A binder for this site on the Chloroflexota anti-sigma factor antagonist has to cover a largely helical surface where aliphatic and aromatic side chains lie among polar groups and charges of both signs. The chemical problem is to bury the nonpolar surface without stranding the groups that prefer water.

Target sequence: MEITVKELDHCDVISVNGRLERSTVAQLNQALEASNNRGRYNLILDLSQVEYMSSAGFRALLIAQQNNRRNQRGDLILAQAPEHISQALEITGFREFFRTFDDLSSAIEFAAQLGNAPPTDTPPPEEDRVV

Starting minibinder, 81 residues: SKEEIKKVEEIIKILEKGVEYYKKNPEKEGMAKFIFSLFRIAISIFELYENAPEEEKEEYLKLLEKVKELRKQIIELEKEQ

Co-folded model of the target and the binder:
Amino acid sequence: MEITVKELDHCDVISVNGRLERSTVAQLNQALEASNNRGRYNLILDLSQVEYMSSAGFRALLIAQQNNRRNQRGDLILAQAPEHISQALEITGFREFFRTFDDLSSAIEFAAQLGNAPPTDTPPPEEDRVV
Amino acid sequence: SKEEIKKVEEIIKILEKGVEYYKKNPEKEGMAKFIFSLFRIAISIFELYENAPEEEKEEYLKLLEKVKELRKQIIELEKEQ
């Protein structure tokens, strides 16, 4: 499994290539923690090259999302999930817990909006697009 | 296996009783932990689904749908608080 991190102005993009399973999930956890240690809490997980994600992978995402949202510091955003992972997100009910995007540029644009908003006592705005 | 499916059904019955408890006691603490446990149980059932023989997969999907429904009920109840 290969992980690359790209630091943008308002978010880190974490790209995973290969299988997310019990034997490999520690690498993802280390990358997520490394971004948090640099003060980065708006994270995009690019799933386009993920061949498989086991229950261990989903557990890691659940925990990471709680960590990134703590004290309204940020959000873990999912981008470019392959069909089988998108199906698993729906089956498990995880779509309600994550913001998801079909393409990376939409996810980056969303994360930039979060990074530009000043900290407030109010929750971040709902993700509603004016049609 | 049929044995694993039976164990999951028993766990879901416990979760159903938990939802009924919070319907009667919506102000009781622990609801957030209960909601989180519903996500954890869904992950565990998904693991069984992944490893199940094809003839059992539909049954695990029905069990996951039951957990999803319970989660919807308890989240709706939390919003009313």
């Amino acid at each position: 499994m290969e992980i690359t991190v790209k630091e943008l102005d308002h978010c880190d993009v974490i790209s995973v290539n290969g299988r997310l399973e019990r034997s490999t999930v520690a690498q993802l956890n280390q990358a997520l923690e490394a971004s948090n240690n640099r003060g980065r809490y708006n994270l995009i997980l690019d799933l386009s090259q993920v061949e498989y994600m086991s229950s261990a992978g989903f557990r890691a995402l659940l925990i990471a999302q709680q960590n990134n949202r703590r004290n309204q510091r940020g959000d873990l955003i999912l981008a470019q999930a392959p069909e089988h992972i998108s199906q698993a997100l729906e089956i498990t009910g995880f779509r309600e817990f994550f913001r998801t995007f079909d393409d990376l540029s939409s996810a980056i644009e969303f994360a930039a909006q979060l990074g530009n908003a000043p900290p407030t006592d109010t929750p971040p705005p709902e993700e509603d697009r004016v049609v | 296996s049929k044995e694993e499916i039976k164990k999951v059904e028993e766990i879901i019955k416990i979760l159903e009783k938990g939802v009924e408890y919070y319907k009667k006691n919506p102000e009781k603490e622990g609801m957030a932990k209960f909601i989180f446990s519903l996500f954890r149980i869904a992950i565990s059932i998904f693991e069984l689904y992944e490893n199940a023989p094809e003839e059992e997969k539909e049954e695990y999907l029905k069990l996951l749908e039951k957990v999803k429904e319970l989660r919807k009920q308890i989240i709706e109840l939390e919003k009313e608080q």

The binder meets the target through its helices 2 and 3. Each round alters the parent, the best design so far. All structures and effects on binding described here come from prediction, and none from laboratory measurement.

Round 1 considers F39->L, which is predicted to leave binding much as it is. On binder helix 2, F39 rests against target L62 and F94. Leucine keeps L62 and exchanges F94 for target F97, while binder A42 meets target T92. An aliphatic side chain appears adequate in this nonpolar patch, but the parent keeps F39.

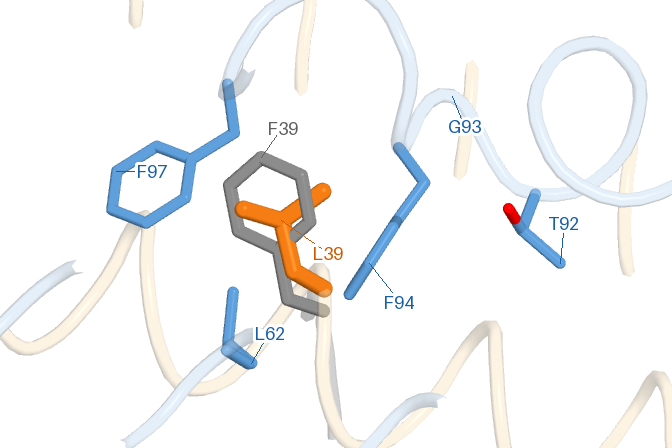
F39->L near target L62, F94 and F97, with the old side chain gray, the new one orange and target residues blue. Only one of the repeated predictions is pictured each time, with dashes for its possible hydrogen bonds; the description keeps to bonds found in a majority of the models.

Once F39->V/E50->F is introduced in round 2, binding is expected to fall far below that of the parent. There, binder F39 contacts target L62 and F94, and binder E50 hydrogen-bonds to target Y52. The variant cannot be placed reliably on the target, so its contacts offer no explanation and neither change can be singled out. Both are dropped.

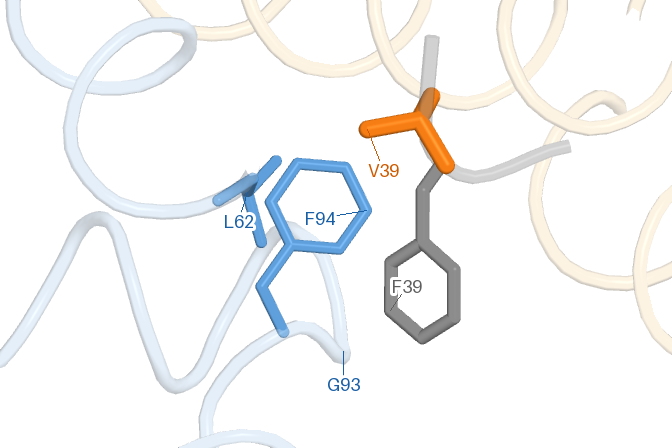
F39->V with target L62, G93 and F94.

The reading of L61->F/K72->T in round 3 is probably no real difference in predicted affinity. On binder helix 3, either side chain at 61 lies against target I91, and either at 72 only grazes target E96. Binder R71 trades its hydrogen bond to the target T92 backbone for a salt bridge with E96. The parent stands.

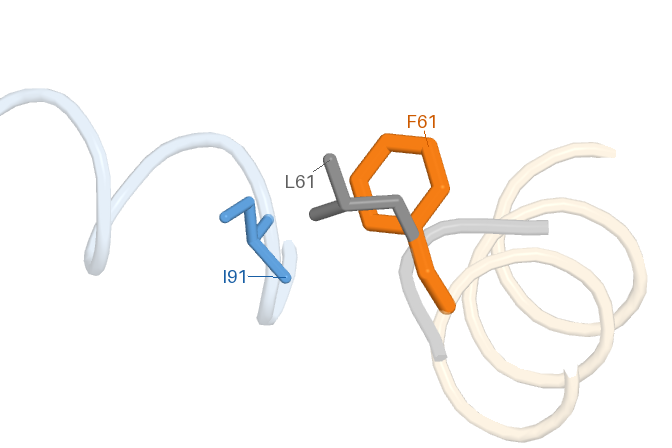
L61->F beside target I91.

Round 4 evaluates E47->D, and the resulting binder is modelled as about as tight as the parent. On helix 2, E47 touches target S55 and pairs with target R59. The shorter aspartate loses that salt bridge but adds a hydrogen bond to S55, which may compensate. E47 stays.

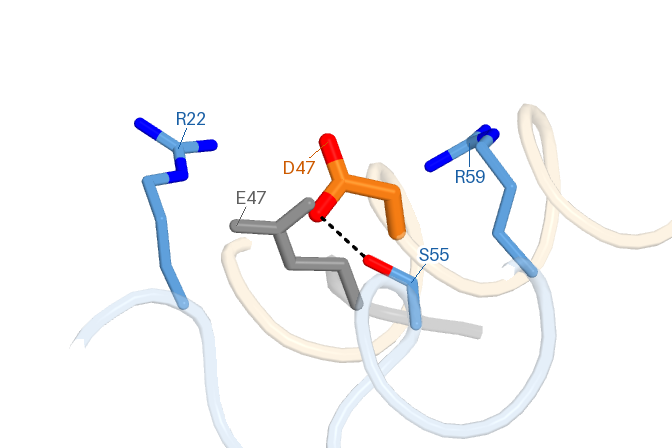
E47->D with target R22, S55 and R59.

In round 5, the computed outcome of E78->I is a large stabilization of the complex. Neither residue at this helix 3 position makes a lasting target contact, although binder F39 now also reaches target G93. The contacts do not account for so large a gain, and removing a negative charge may act indirectly. The change is carried forward.

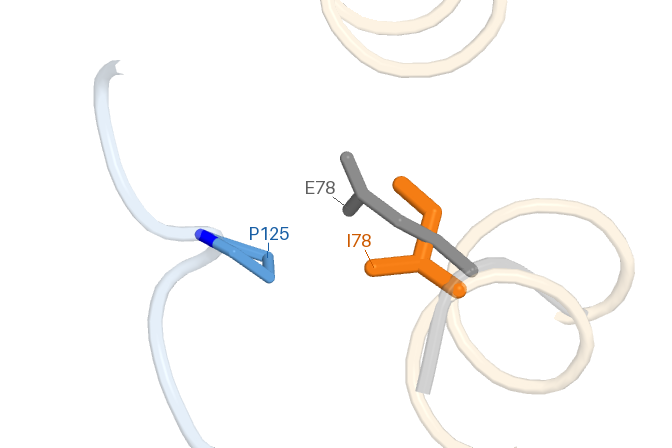
E78->I with target P125, the old binder laid onto the new pose.

Round 6 considers A32->I/F36->Y, which is predicted to improve binding. Both lie on helix 2. Binder I32 reaches target V131, where alanine has no stable partner. Binder Y36 preserves the ring's contacts with target L62, Q66 and F97, and also touches target V130 and hydrogen-bonds to its backbone. A hydrogen bond from binder E50 to target S55 disappears. Engaging the target's C-terminal end may explain the gain, but the two contributions cannot be separated. Both changes enter the parent.

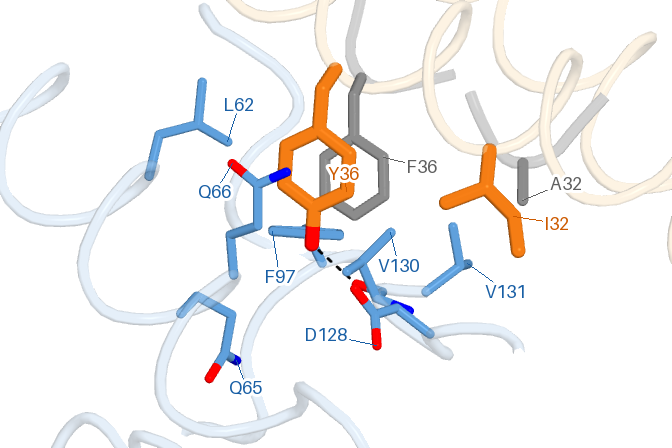
A32->I/F36->Y with target L62, Q66, F97, V130 and V131.

Once S44->D is made in round 7, binding is expected to stay level with the parent. On helix 2, the serine's hydrogen bond to target R59 becomes a salt bridge. The cost of partly dehydrating the charges may offset their attraction, and S44 is retained.

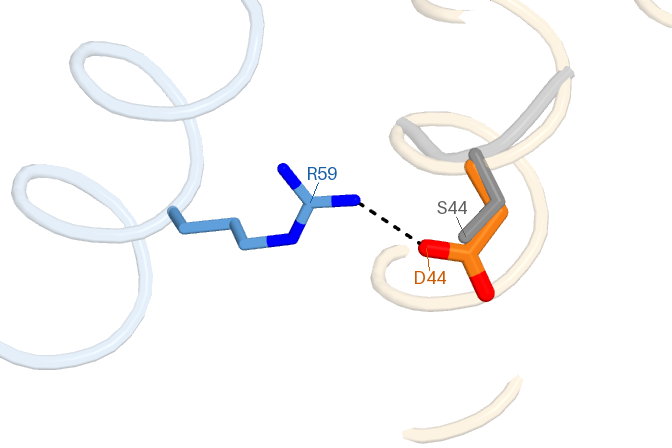
S44->D beside target R59.

The reading of E47->W in round 8 is a probable loss in predicted affinity. Tryptophan still touches target S55 but cannot form the salt bridge with target R59. Binder I32 and I35 also leave target V131, and binder R71 loses its bond to the target T92 backbone. Since aspartate gives up the same salt bridge without penalty in an earlier parent, bulk or loss of the acidic group is the likelier cause. The change is discarded.

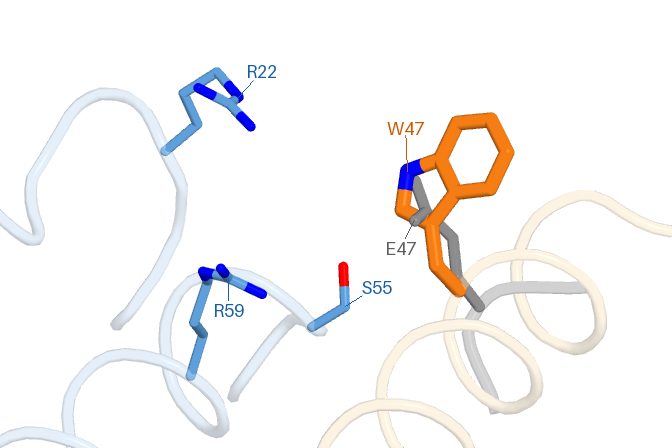
E47->W with target R22, S55 and R59.

Round 9 evaluates F39->V alone, and the resulting binder is modelled as far looser than the parent. Valine keeps target L62, F94 and F97 but loses G93, while binder I35 moves from target V131 to F97. Given that leucine is tolerated, valine may be too short to fill the patch, or its beta-branched shape may suit this part of the helix poorly. F39 remains.

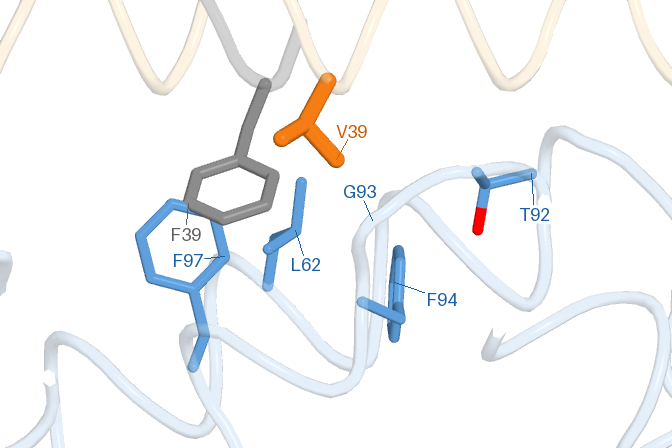
F39->V among target L62, G93, F94 and F97.

In round 10, the computed outcome of Y36->S/E47->D is a large destabilization of the complex. Binder S36 offers a hydrogen bond to target Q66 in place of the ring's packing against target L62, Q66, F97 and V130 and its backbone bond to V130. Binder D47 again swaps the target R59 salt bridge for a hydrogen bond to target S55. Its neutrality in round 4 points toward loss of the ring, although Y36->S is not tested alone. Neither change is kept.

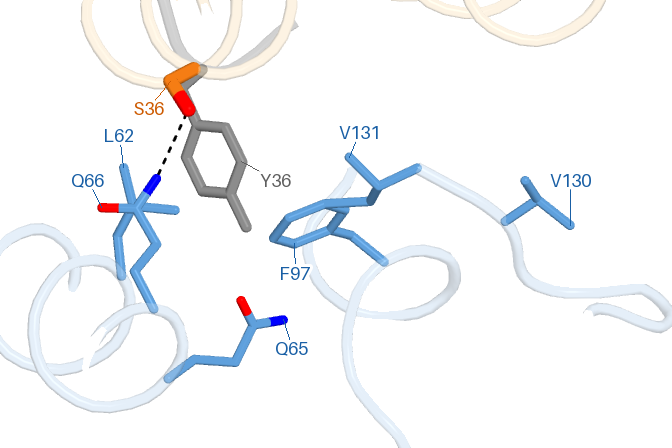
Y36->S with target L62, Q66, F97 and V130.

Round 11 considers I43->W, which is predicted to worsen binding greatly. On helix 2, I43 nestles among target S55, F58, R59, L62 and F94. Tryptophan leaves R59 and L62 for target S54, A88 and T92, and the binder shifts. Binder F46 loses target F58, binder E47 loses its salt bridge, and binder R40 approaches the like-charged target R59. New contacts from binder R71 to target G93 and E96 evidently fall short of compensating. The indole seems too large for this space, and I43 stays.

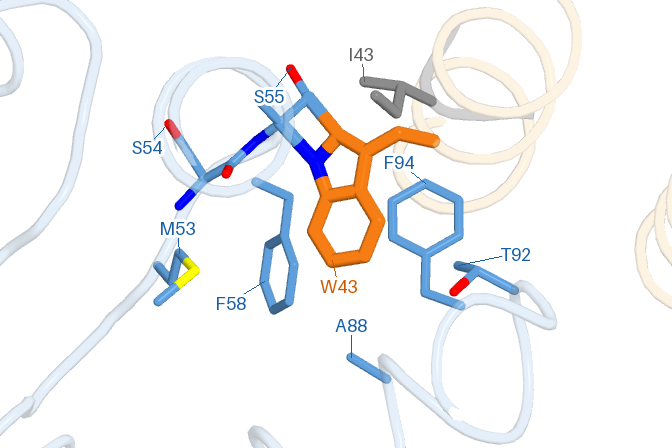
I43->W with target S54, S55, F58, A88, T92 and F94.

Once I43->E is introduced in round 12, binding is expected to decrease sharply relative to the parent. Glutamate keeps target S55 and R59 but abandons the nonpolar F58, L62 and F94. The salt bridges from binder E47 to target R59 and binder K68 to target E90 break, and binder R40 again nears R59. A carboxylate probably cannot replace buried hydrocarbon here, even beside an arginine. The parent is unchanged.

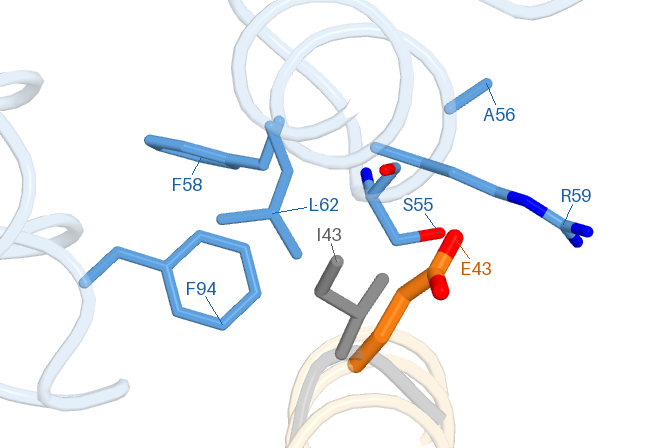
I43->E with target S55, F58, R59, L62 and F94.

The reading of R71->Q in round 13 is a probable gain in predicted affinity. On helix 3, glutamine preserves the hydrogen bond to the target T92 backbone. Binder L64 and K68 gain contact with target I91 and G93, respectively, and binder I35 moves from target V131 to F97. Meanwhile binder F46 loses target F58, and binder E50 loses its bond to target Y52. A shorter, neutral side chain may let helix 3 settle more snugly. Q71 joins the parent.

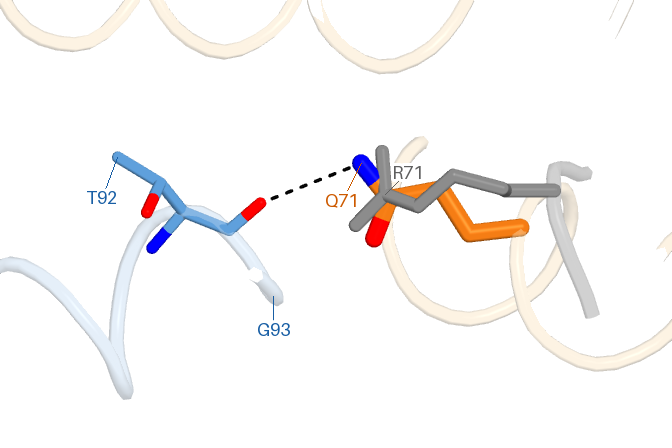
R71->Q beside target T92 and G93.

Round 14 evaluates F39->V in this new parent, and the resulting binder is modelled as much looser. Valine again retains target L62, F94 and F97 and loses G93. Although binder Y36 gains a hydrogen bond to target Q65, the penalty persists in this background, and the change is dropped.

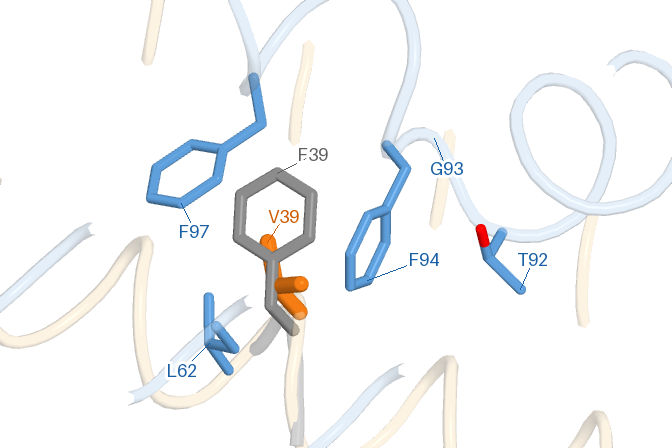
F39->V with target L62, G93, F94 and F97.

In round 15, the computed outcome of F39->L is a complex of essentially unchanged stability. Leucine touches the same target residues as valine and likewise loses target G93, so that loss cannot explain the valine penalty. Leucine's longer reach or greater helix propensity is a more plausible distinction. The parent keeps F39.

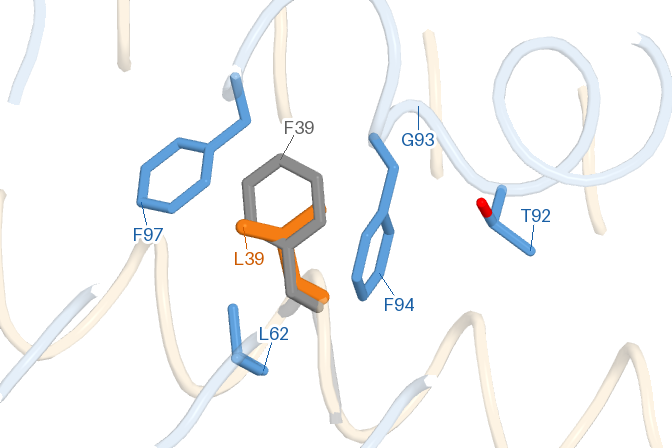
F39->L with target L62, G93, F94 and F97.

Round 16 considers I78->H, which is predicted to have little effect on binding. Neither side chain engages the target consistently, although binder F46 regains target F58. Because histidine serves about as well as isoleucine, the round 5 gain may owe more to removing glutamate than to adding hydrocarbon. I78 is retained.

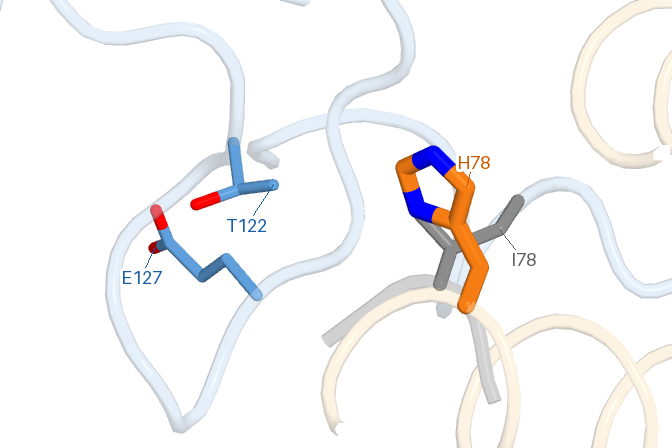
I78->H with target T122 and E127.

Once K68->R is made in round 17, binding is expected to remain about level with the parent. On helix 3, lysine forms a salt bridge and a backbone hydrogen bond with target E90 and touches target G93. Arginine keeps only G93, which suggests that the polar links add little net stability. K68 stays.

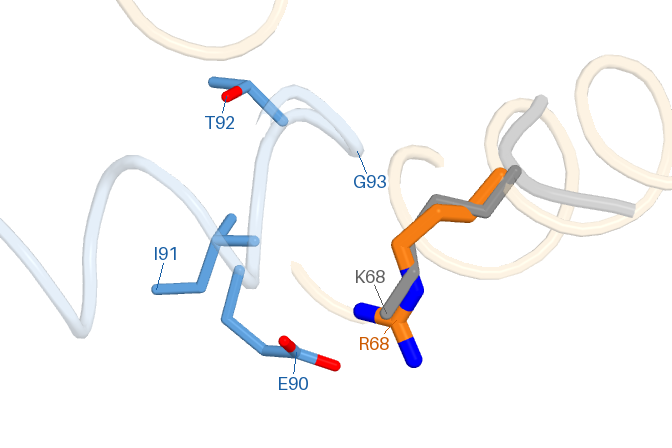
K68->R with target E90, I91, T92 and G93.

The best design is therefore the round 13 variant, carrying A32->I/F36->Y/R71->Q/E78->I. It ranks far above the start in predicted binding, and its interface is modelled with confidence.

Final sequence: SKEEIKKVEEIIKILEKGVEYYKKNPEKEGMIKFIYSLFRIAISIFELYENAPEEEKEEYLKLLEKVKELQKQIIELIKEQ

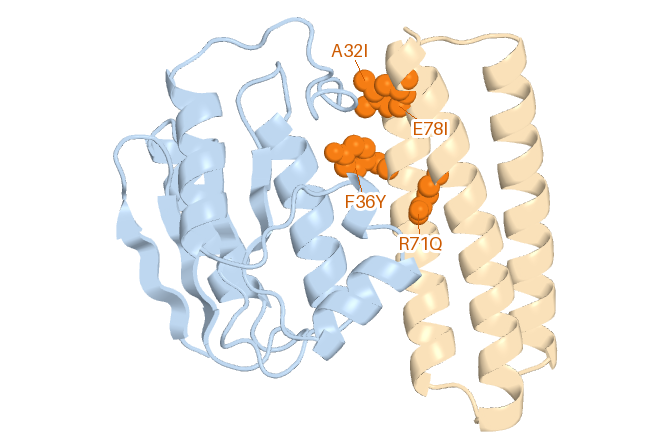
The final complex, target pale blue and binder pale orange, with the side chains that differ from the start as orange spheres.

The predictions favor a binder whose helix 2 presents a well-fitted nonpolar face. Binder position 39 does best with phenylalanine or leucine against target L62, F94 and F97, position 43 with isoleucine against target F58 and F94, and position 36 probably with an aromatic ring over target L62, Q66 and F97. Binder I35, A42 and F46 extend this face, while L61 and L64 on helix 3 cover target I91. The binder's I32/Y36 pair is favored, although its contacts with the target's C-terminal end are absent from the final interface.

Around this core, the predictions favor glutamine over arginine at binder position 71, facing the target T92 backbone, and isoleucine or histidine over glutamate at 78. Individual salt bridges from binder positions 44, 47 and 68 appear optional. The binder residues to avoid are valine at 39, tryptophan or glutamate at 43, tryptophan at 47 and probably serine at 36.